# Fitting a minibinder to a STAS/SEC14 domain

The site posed a problem of mixed chemistry. Leucine, valine and alanine side chains, spread over helices and loops, lay beside glutamines, a glutamate and an arginine. A binder had to cover the nonpolar surface while accommodating these polar neighbors.

The target was a STAS/SEC14 domain-containing protein from Sphingomonadales, possibly a single domain of it. No binding was measured for this account, and all structures and outcomes were computed.

Target sequence: MPHSVSHSIQFDAERKLLDLRIGGLVSPEDAAWIGEELRAAIRALGPDVGKHVTLYDASGVHVVPQETVELIKSTLDNPAVRALWARKVAFVVSTALARLQAQRLREVRPDIGIFDDRAEAIAWLMEE

Starting binder, 63 residues: SAADEAAFQGAAPVFSEEIQEDMRKPQRENPAVFRKMLREVRAVAENGSGEFASRLRRNLPPQ

This is the structural model for those sequences.
């Protein structure tokens, strides 16, 4: 039981969907590490960067430290990271607290979708 | 409601002022949501490891 966070990153090339699943307690250090892994996956898309959509399935996360929220916000606001933004981003959350925290990310990216159902989030991401 | 207020006051310092305000909004209008948020905080305190969970455990009143 040495690690309190779990995650996976998968890419569906047909749908251009980056599918991130996160569970457990996400420290700021964990968020930084996962973020670098995700950005490496995005860079590998080459000319498809910006045409892809990203799903953050955080249904396994009850709440994160405030420092984690602040790290994610500052990272999104970084010009080098902004150059890698997906066409659409959706979060799946399962708690009222996690929803509030995800809503704070809209301060940097106002068009983030926030859902409590994974299938709805994916359907929304596939919309033009 | 007194127990809920004590739990909120214990948990509040680990969140930003904006989150604290958002947590308070349902207290009058939708107390079930407020209690759900407090249960969510307690679940992290009881089941989590690391400094964040430890801060919550230290700050939350016993049940």
């Amino acid at each position: 039981m040495p690690h309190s966070v779990s995650h996976s990153i998968q890419f569906d090339a047909e749908r251009k969907l980056l599918d991130l699943r996160i569970g457990g307690l996400v420290s700021p250090e964990d968020a930084a590490w996962i973020g670098e892994e995700l950005r490496a996956a995005i860079r590998a898309l080459g000319p498809d960067v910006g045409k892809h959509v990203t799903l953050y399935d955080a249904s396994g996360v009850h709440v994160v430290p405030q420092e984690t929220v602040e790290l994610i916000k500052s990272t999104l606001d970084n010009p080098a990271v902004r150059a890698l933004w997906a066409r659409k981003v959706a979060f799946v959350v399962s708690t009222a607290l996690a929803r509030l925290q995800a809503q704070r990310l809209r301060e940097v990216r106002p068009d983030i979708g926030i859902f409590d159902d994974r299938a709805e989030a994916i359907a929304w991401l596939m919309e033009e | 409601s007194a127990a809920d207020e004590a739990a909120f006051q214990g948990a509040a310092p680990v969140f930003s002022e904006e989150i604290q305000e958002d947590m308070r909004k349902p207290q009058r209008e939708n107390p079930a949501v407020f209690r759900k948020m407090l249960r969510e905080v307690r679940a992290v305190a009881e089941n989590g490891s690391g400094e964040f969970a430890s801060r919550l455990r230290r700050n939350l009143p016993p049940q």

Each mutant was made from the best design so far, the incumbent, and compared with it.

## The rim near Leu25 and the helical face

G48Q changed a binder loop glycine that grazed the target's Leu25. The modeled complex suggested about the same binding, and the starting design remained the incumbent. Gln48 could not be placed with confidence, so contacts offered no explanation.

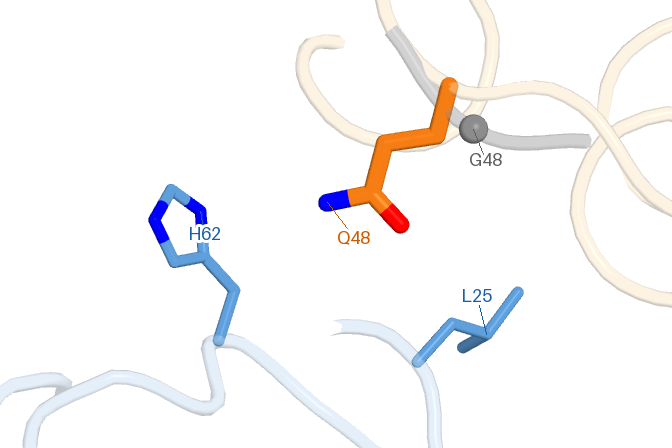
G48Q is shown near the target's Leu25 and His62, with the old side chain gray, the new one orange and target residues blue. The close-ups each come from a single predicted structure, whose polar contacts are dashed; the discussion ignores those that don't recur across predictions.

I19V+P26V+G48Q paired that change with two in the binder's helix 2, where Ile19 lay against the target's Gln101 and Arg104 and Pro26 had no lasting contact. On a quick pass, the combination seemed to help predicted binding, and it became the incumbent. Val19 kept only Arg104, Val26 stayed clear of the target, and Gln48 brushed Ser4 and Leu25. The binder's Glu40 lost its hydrogen bonds to the backbone of target Ala96 and Leu97. These contacts did not explain the gain. G48Q had been neutral alone, which pointed toward the valines, but neither was isolated.

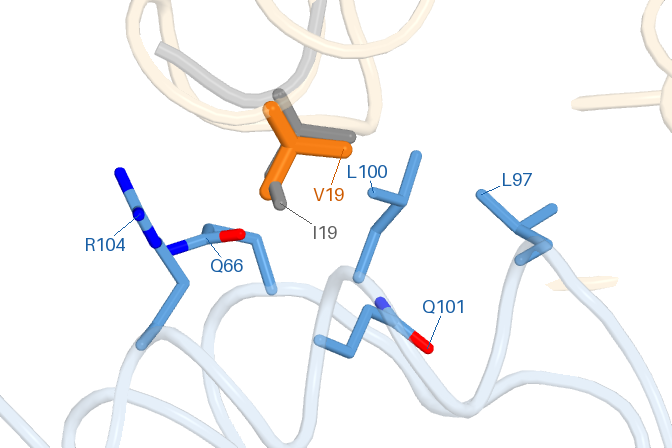
I19V is shown with the target's Gln66, Leu97, Leu100, Gln101 and Arg104.

## The patch around Leu97

M23D replaced a helix 2 methionine that rested on the target's Leu97. Relative to the incumbent, it was predicted to strongly disfavor complex formation and was dropped. No reliable pose emerged. A short, charged side chain would probably shed water beside the leucine without finding a polar partner.

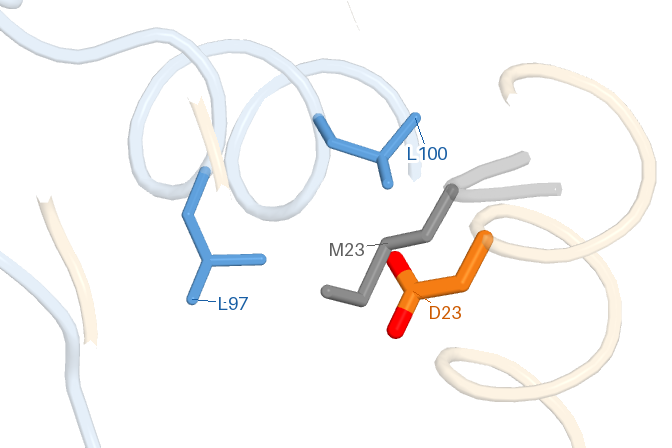
M23D is shown beside the target's Leu97 and Leu100.

M23Y+Q48Y+R55P altered that methionine, the binder's Gln48 at the edge of target Ser4 and Leu25, and its Arg55, which formed a salt bridge from helix 4 to target Glu67. This variant engaged the target far less strongly than the incumbent in the prediction, and its placement was uncertain. Proline removed the charge and could have disturbed the helix, while either tyrosine might have been too bulky.

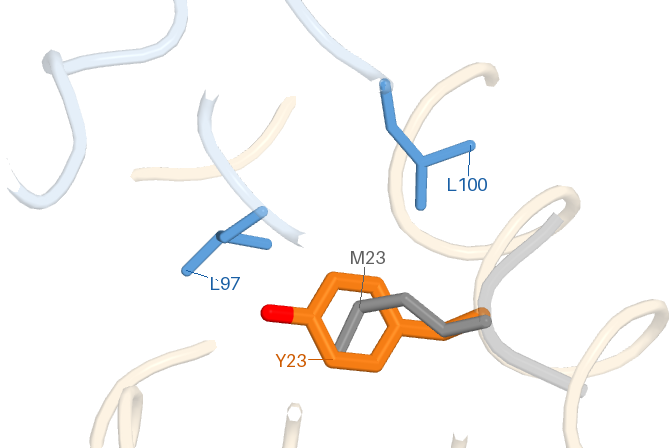
M23Y is shown beside the target's Leu97 and Leu100.

F15W+M37K+E46Y changed two nonpolar contacts. The binder's loop residue Phe15 lay on target Val63 and Leu97, and Met37 in helix 3 covered Ala96, Leu97 and Leu100. Glu46, also in helix 3, had no persistent contact. The model suggested much looser binding, so the incumbent stayed. Without a trustworthy pose, crowding by tryptophan and a lysine charge on a nonpolar patch were both plausible causes.

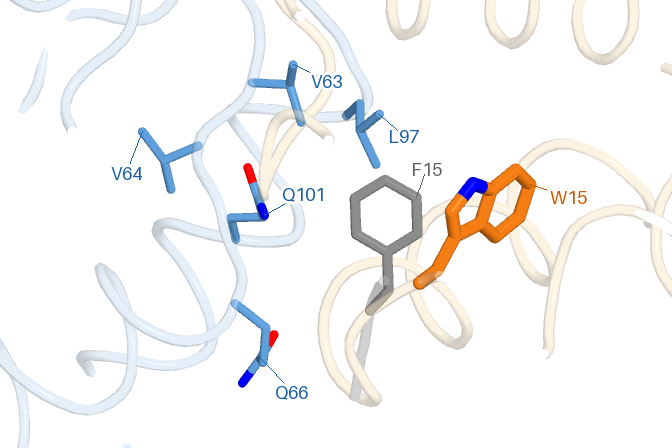
F15W, laid onto the earlier design's pose, is shown with the target's Val63, Val64, Gln66, Leu97 and Gln101.

## The target's amino terminus and Arg104

S49T changed a binder loop serine that hydrogen-bonded to the backbone of target Met1. At first look it was about neutral for predicted binding and was not adopted. Thr49 leaned on Met1 instead, perhaps trading one modest contact for another at a mobile chain end.

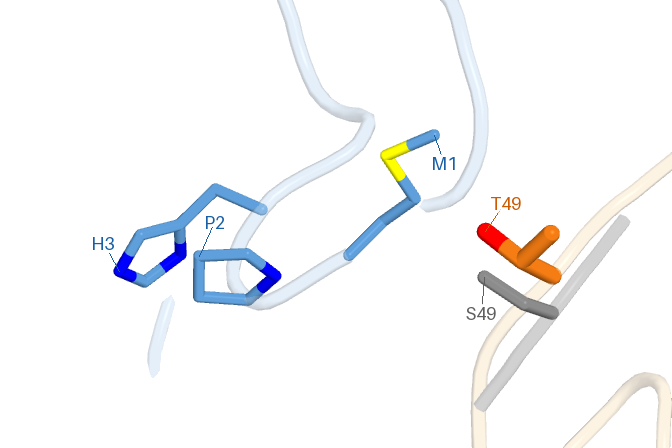
S49T is shown with the target's Met1, Pro2 and His3.

E18P replaced a glutamate that lay against the target's Arg104 near the start of the binder's helix 2. It was predicted to favor complex formation by a large margin and became the incumbent. Pro18 also lay against Arg104, so no new contact accounted for the gain. Proline often suits the first turn of a helix, and it may have stiffened this segment in its bound shape. The glutamate had shown no salt bridge to lose.

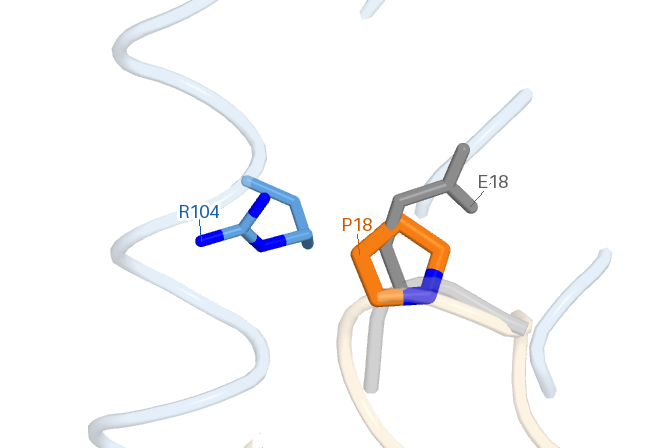
E18P is shown against the target's Arg104.

D22E+M23F+Q48L involved the binder's Asp22, which touched target Leu100 and made a salt bridge with Arg104, along with Met23 on Leu97 and Gln48 near Ser4 and Leu25. The variant was computed to engage the target far more weakly and was discarded. Its pose was unresolved. The longer acid might have misaligned the salt bridge, or the rigid ring might have fitted poorly at Leu97, but the three changes could not be separated.

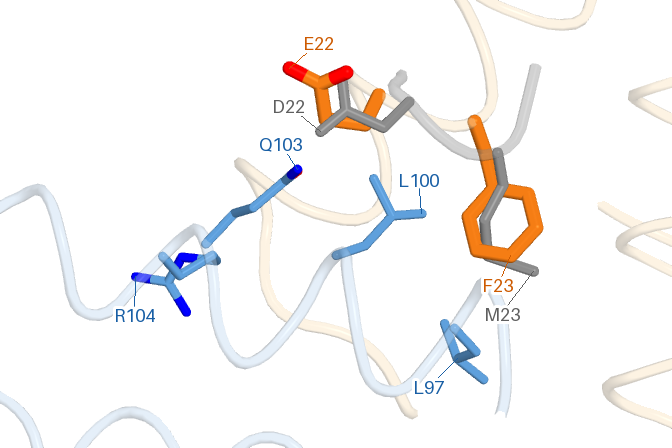
D22E and M23F are shown with the target's Leu97, Leu100, Gln103 and Arg104.

## The nonpolar contacts at Val63 and Leu97

V44I added one carbon to a valine in the binder's helix 3 that sat on target Val63. The modeled complex pointed to much looser binding, and the incumbent held. Ile44 reached His62 as well as Val63, but the binder's Pro18 lost its contact with Arg104. The extra bulk may have tilted the binder, gaining a local contact at the expense of a distant one.

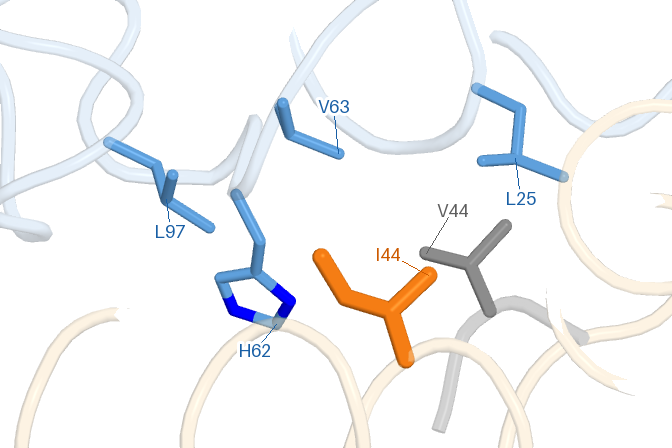
V44I is shown with the target's Leu25, His62, Val63 and Leu97.

M23V returned to the binder methionine on target Leu97. A quick pass predicted severe harm to binding, and it was set aside. No dependable pose was found. Since valine is nonpolar, hydrophobicity alone seemed insufficient. Methionine's flexible, unbranched reach probably mattered, a reading consistent with the aspartate and both aromatic mutants.

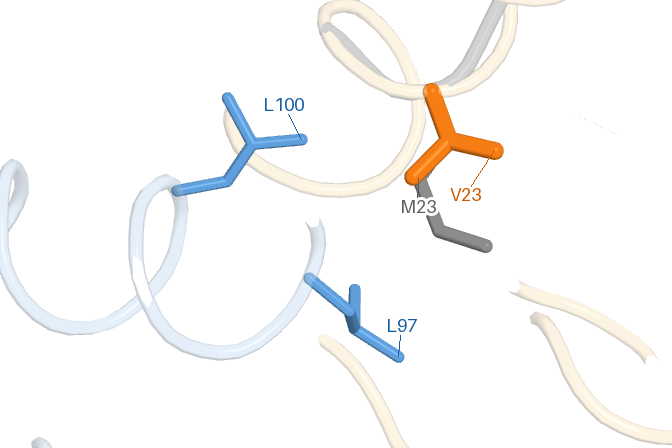
M23V is shown beside the target's Leu97 and Leu100.

## The polar edges at Gln66 and Thr95

V14A trimmed a residue in the binder's helix 1 whose backbone hydrogen-bonded to that of target Gln66. Relative to the incumbent, it favored complex formation in the model and was carried forward. Ala14 only skimmed Gln66, and the hydrogen bond was gone, so contacts did not explain the improvement. Alanine's greater preference for helices may have steadied the binder.

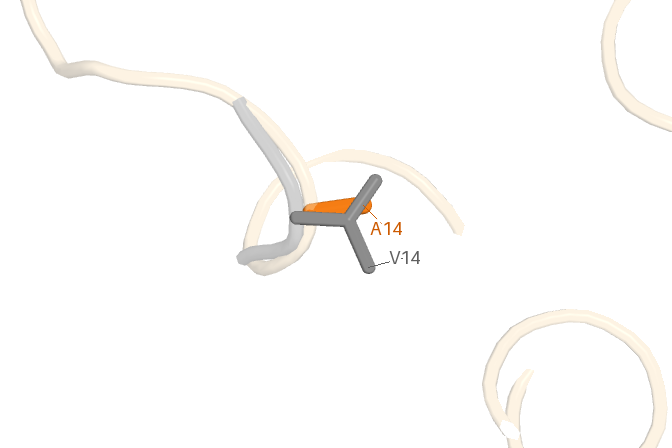
V14A is shown with no target residue close enough to be drawn.

E40K reversed the charge of a binder helix 3 residue lying on target Thr95. This variant was predicted to engage the target less strongly and was not kept. Lys40 still touched Thr95, and the backbone hydrogen bond between the binder's Ala14 and target Gln66 returned. Position 40 faced the start of a target helix, where exposed backbone NH groups would probably suit an acid better than a base.

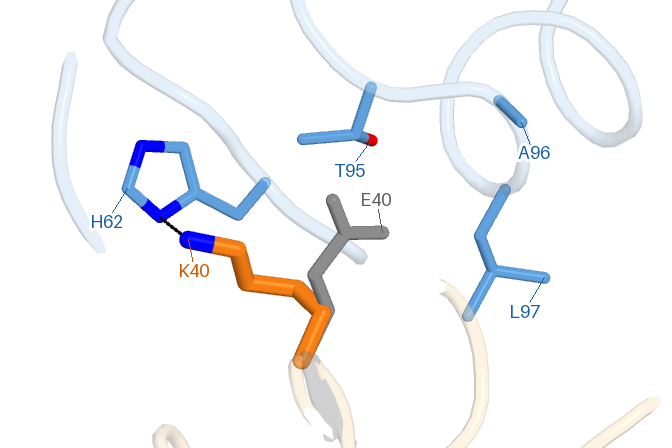
E40K is shown with the target's His62, Thr95, Ala96 and Leu97.

A14K+F15Y+R55A changed the binder's Ala14, in light contact with target Gln66, its Phe15, now against Val63, Leu97 and Gln101, and its Arg55, paired with Glu67. Modeling indicated far looser binding, leaving the incumbent in place. The pose was uncertain and no change was isolated. Burying a tyrosine hydroxyl or deleting the salt bridge could each have been costly, and the lysine might have contributed.

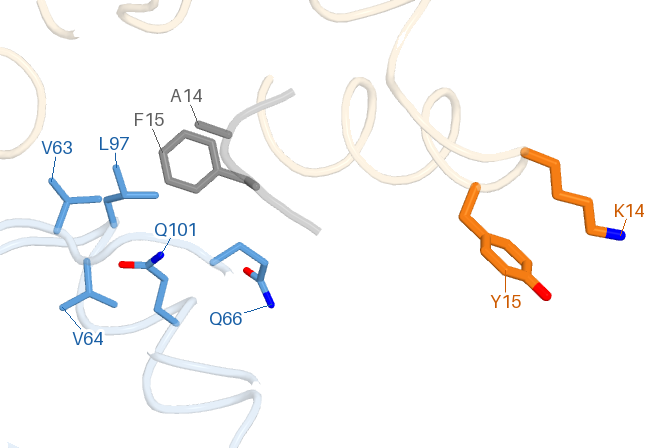
F15Y and A14K, laid onto the earlier design's pose, are shown with the target's Val63, Val64, Gln66, Leu97 and Gln101.

S16R enlarged a binder loop serine that nestled against target Gln66 and hydrogen-bonded to it through its own backbone. The quick assessment was a large loss of predicted binding, and the change was rejected. No convincing pose remained. Arginine may have been too large for this close approach, or lacked serine's ability to support the turn into helix 2.

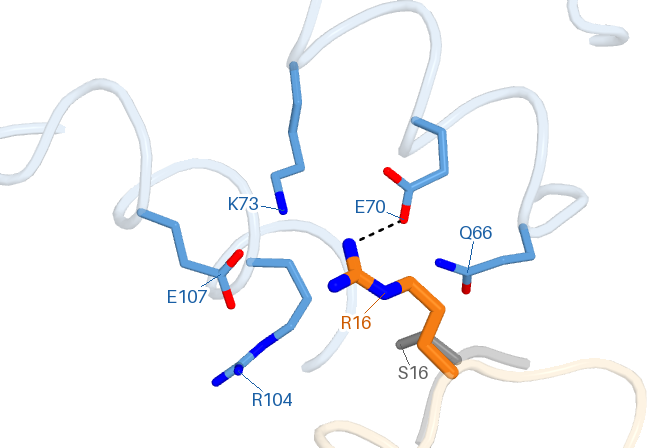
S16R is shown with the target's Gln66, Glu70, Lys73, Arg104 and Glu107.

E40A shortened the binder glutamate on target Thr95. Against the incumbent, it was expected to disfavor complex formation and was not retained. Ala40 made no stable contact. Lysine had kept the contact and also fared worse, so the acidic group itself probably contributed, even without its original hydrogen bonds.

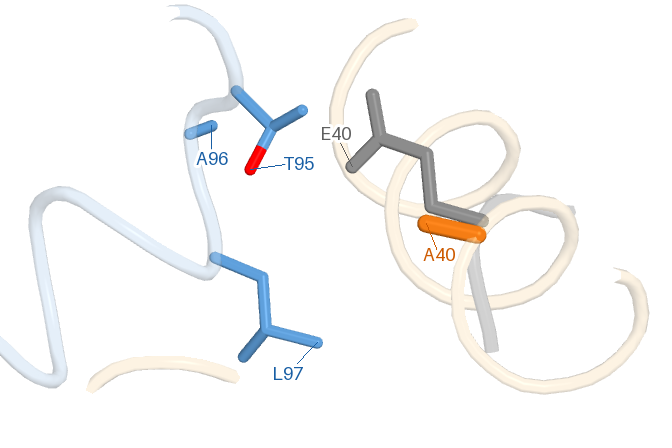
E40A is shown with the target's Thr95, Ala96 and Leu97.

S16G+V19T+V44I altered the binder's Ser16 on target Gln66, Val19 on Arg104 and Val44 on Val63. The variant engaged the target much less strongly in the calculation, and the incumbent stood. It could not be positioned reliably. V44I alone had caused a large predicted loss and might have sufficed here, leaving the effects of a more flexible glycine and a more polar threonine unknown.

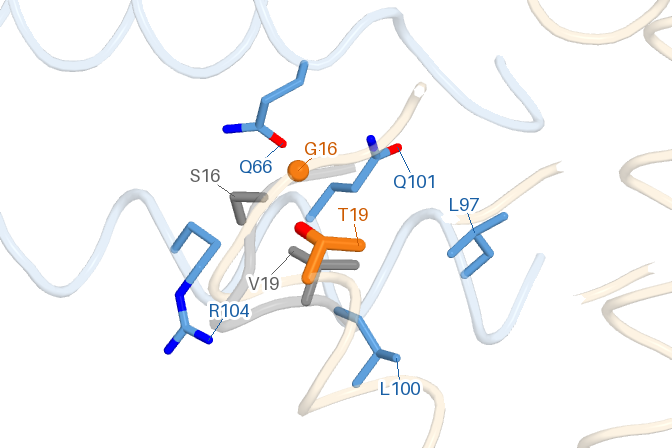
V19T and S16G, laid onto the earlier design's pose, are shown with the target's Gln66, Leu97, Leu100, Gln101 and Arg104.

## The resulting interface

The best design carried V14A+E18P+I19V+P26V+G48Q. Its predicted binding was far better than that of the start, and its interface was modeled with confidence.

Final binder: SAADEAAFQGAAPAFSEPVQEDMRKVQRENPAVFRKMLREVRAVAENQSGEFASRLRRNLPPQ

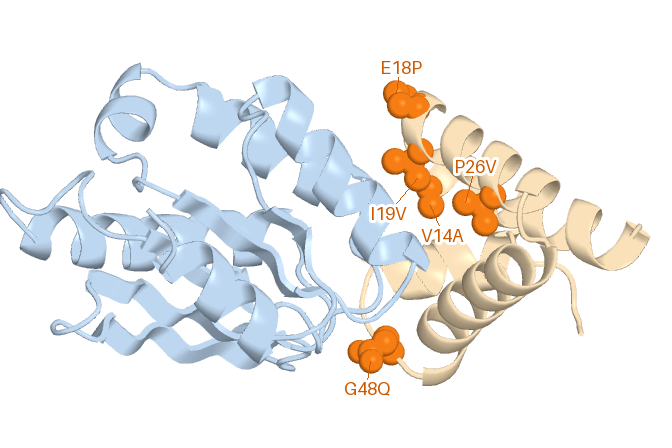
The whole final complex is shown with the target pale blue, the binder pale orange and side chains that differ from the start as orange spheres.

The predictions favored a closely fitted nonpolar center, with the binder's Met23 on target Leu97, Val44 on Val63, Phe15 across Val63, Leu97 and Gln101, and Met37 over Ala96, Leu97 and Leu100. The evidence was clearest for a long, flexible side chain at 23 and a compact one at 44. Phe15 and Met37 were changed only in combinations, and the binder's Phe52, on target Leu25, Val64 and Pro65, was never varied.

Around that center, the models favored a small serine at binder position 16 against target Gln66 and an acid at 40 beside Thr95. The binder's Asp22 and Arg55 kept their salt bridges to target Arg104 and Glu67, though neither was tested alone. Proline at 18 and alanine at 14 improved predicted binding without adding contacts, possibly by steadying the binder's backbone, while valine at 19 came as part of a favorable combination.

The changes to avoid, by these predictions, were a charged or short branched residue at binder position 23, extra bulk at 44, arginine at 16 and loss of the acid at 40.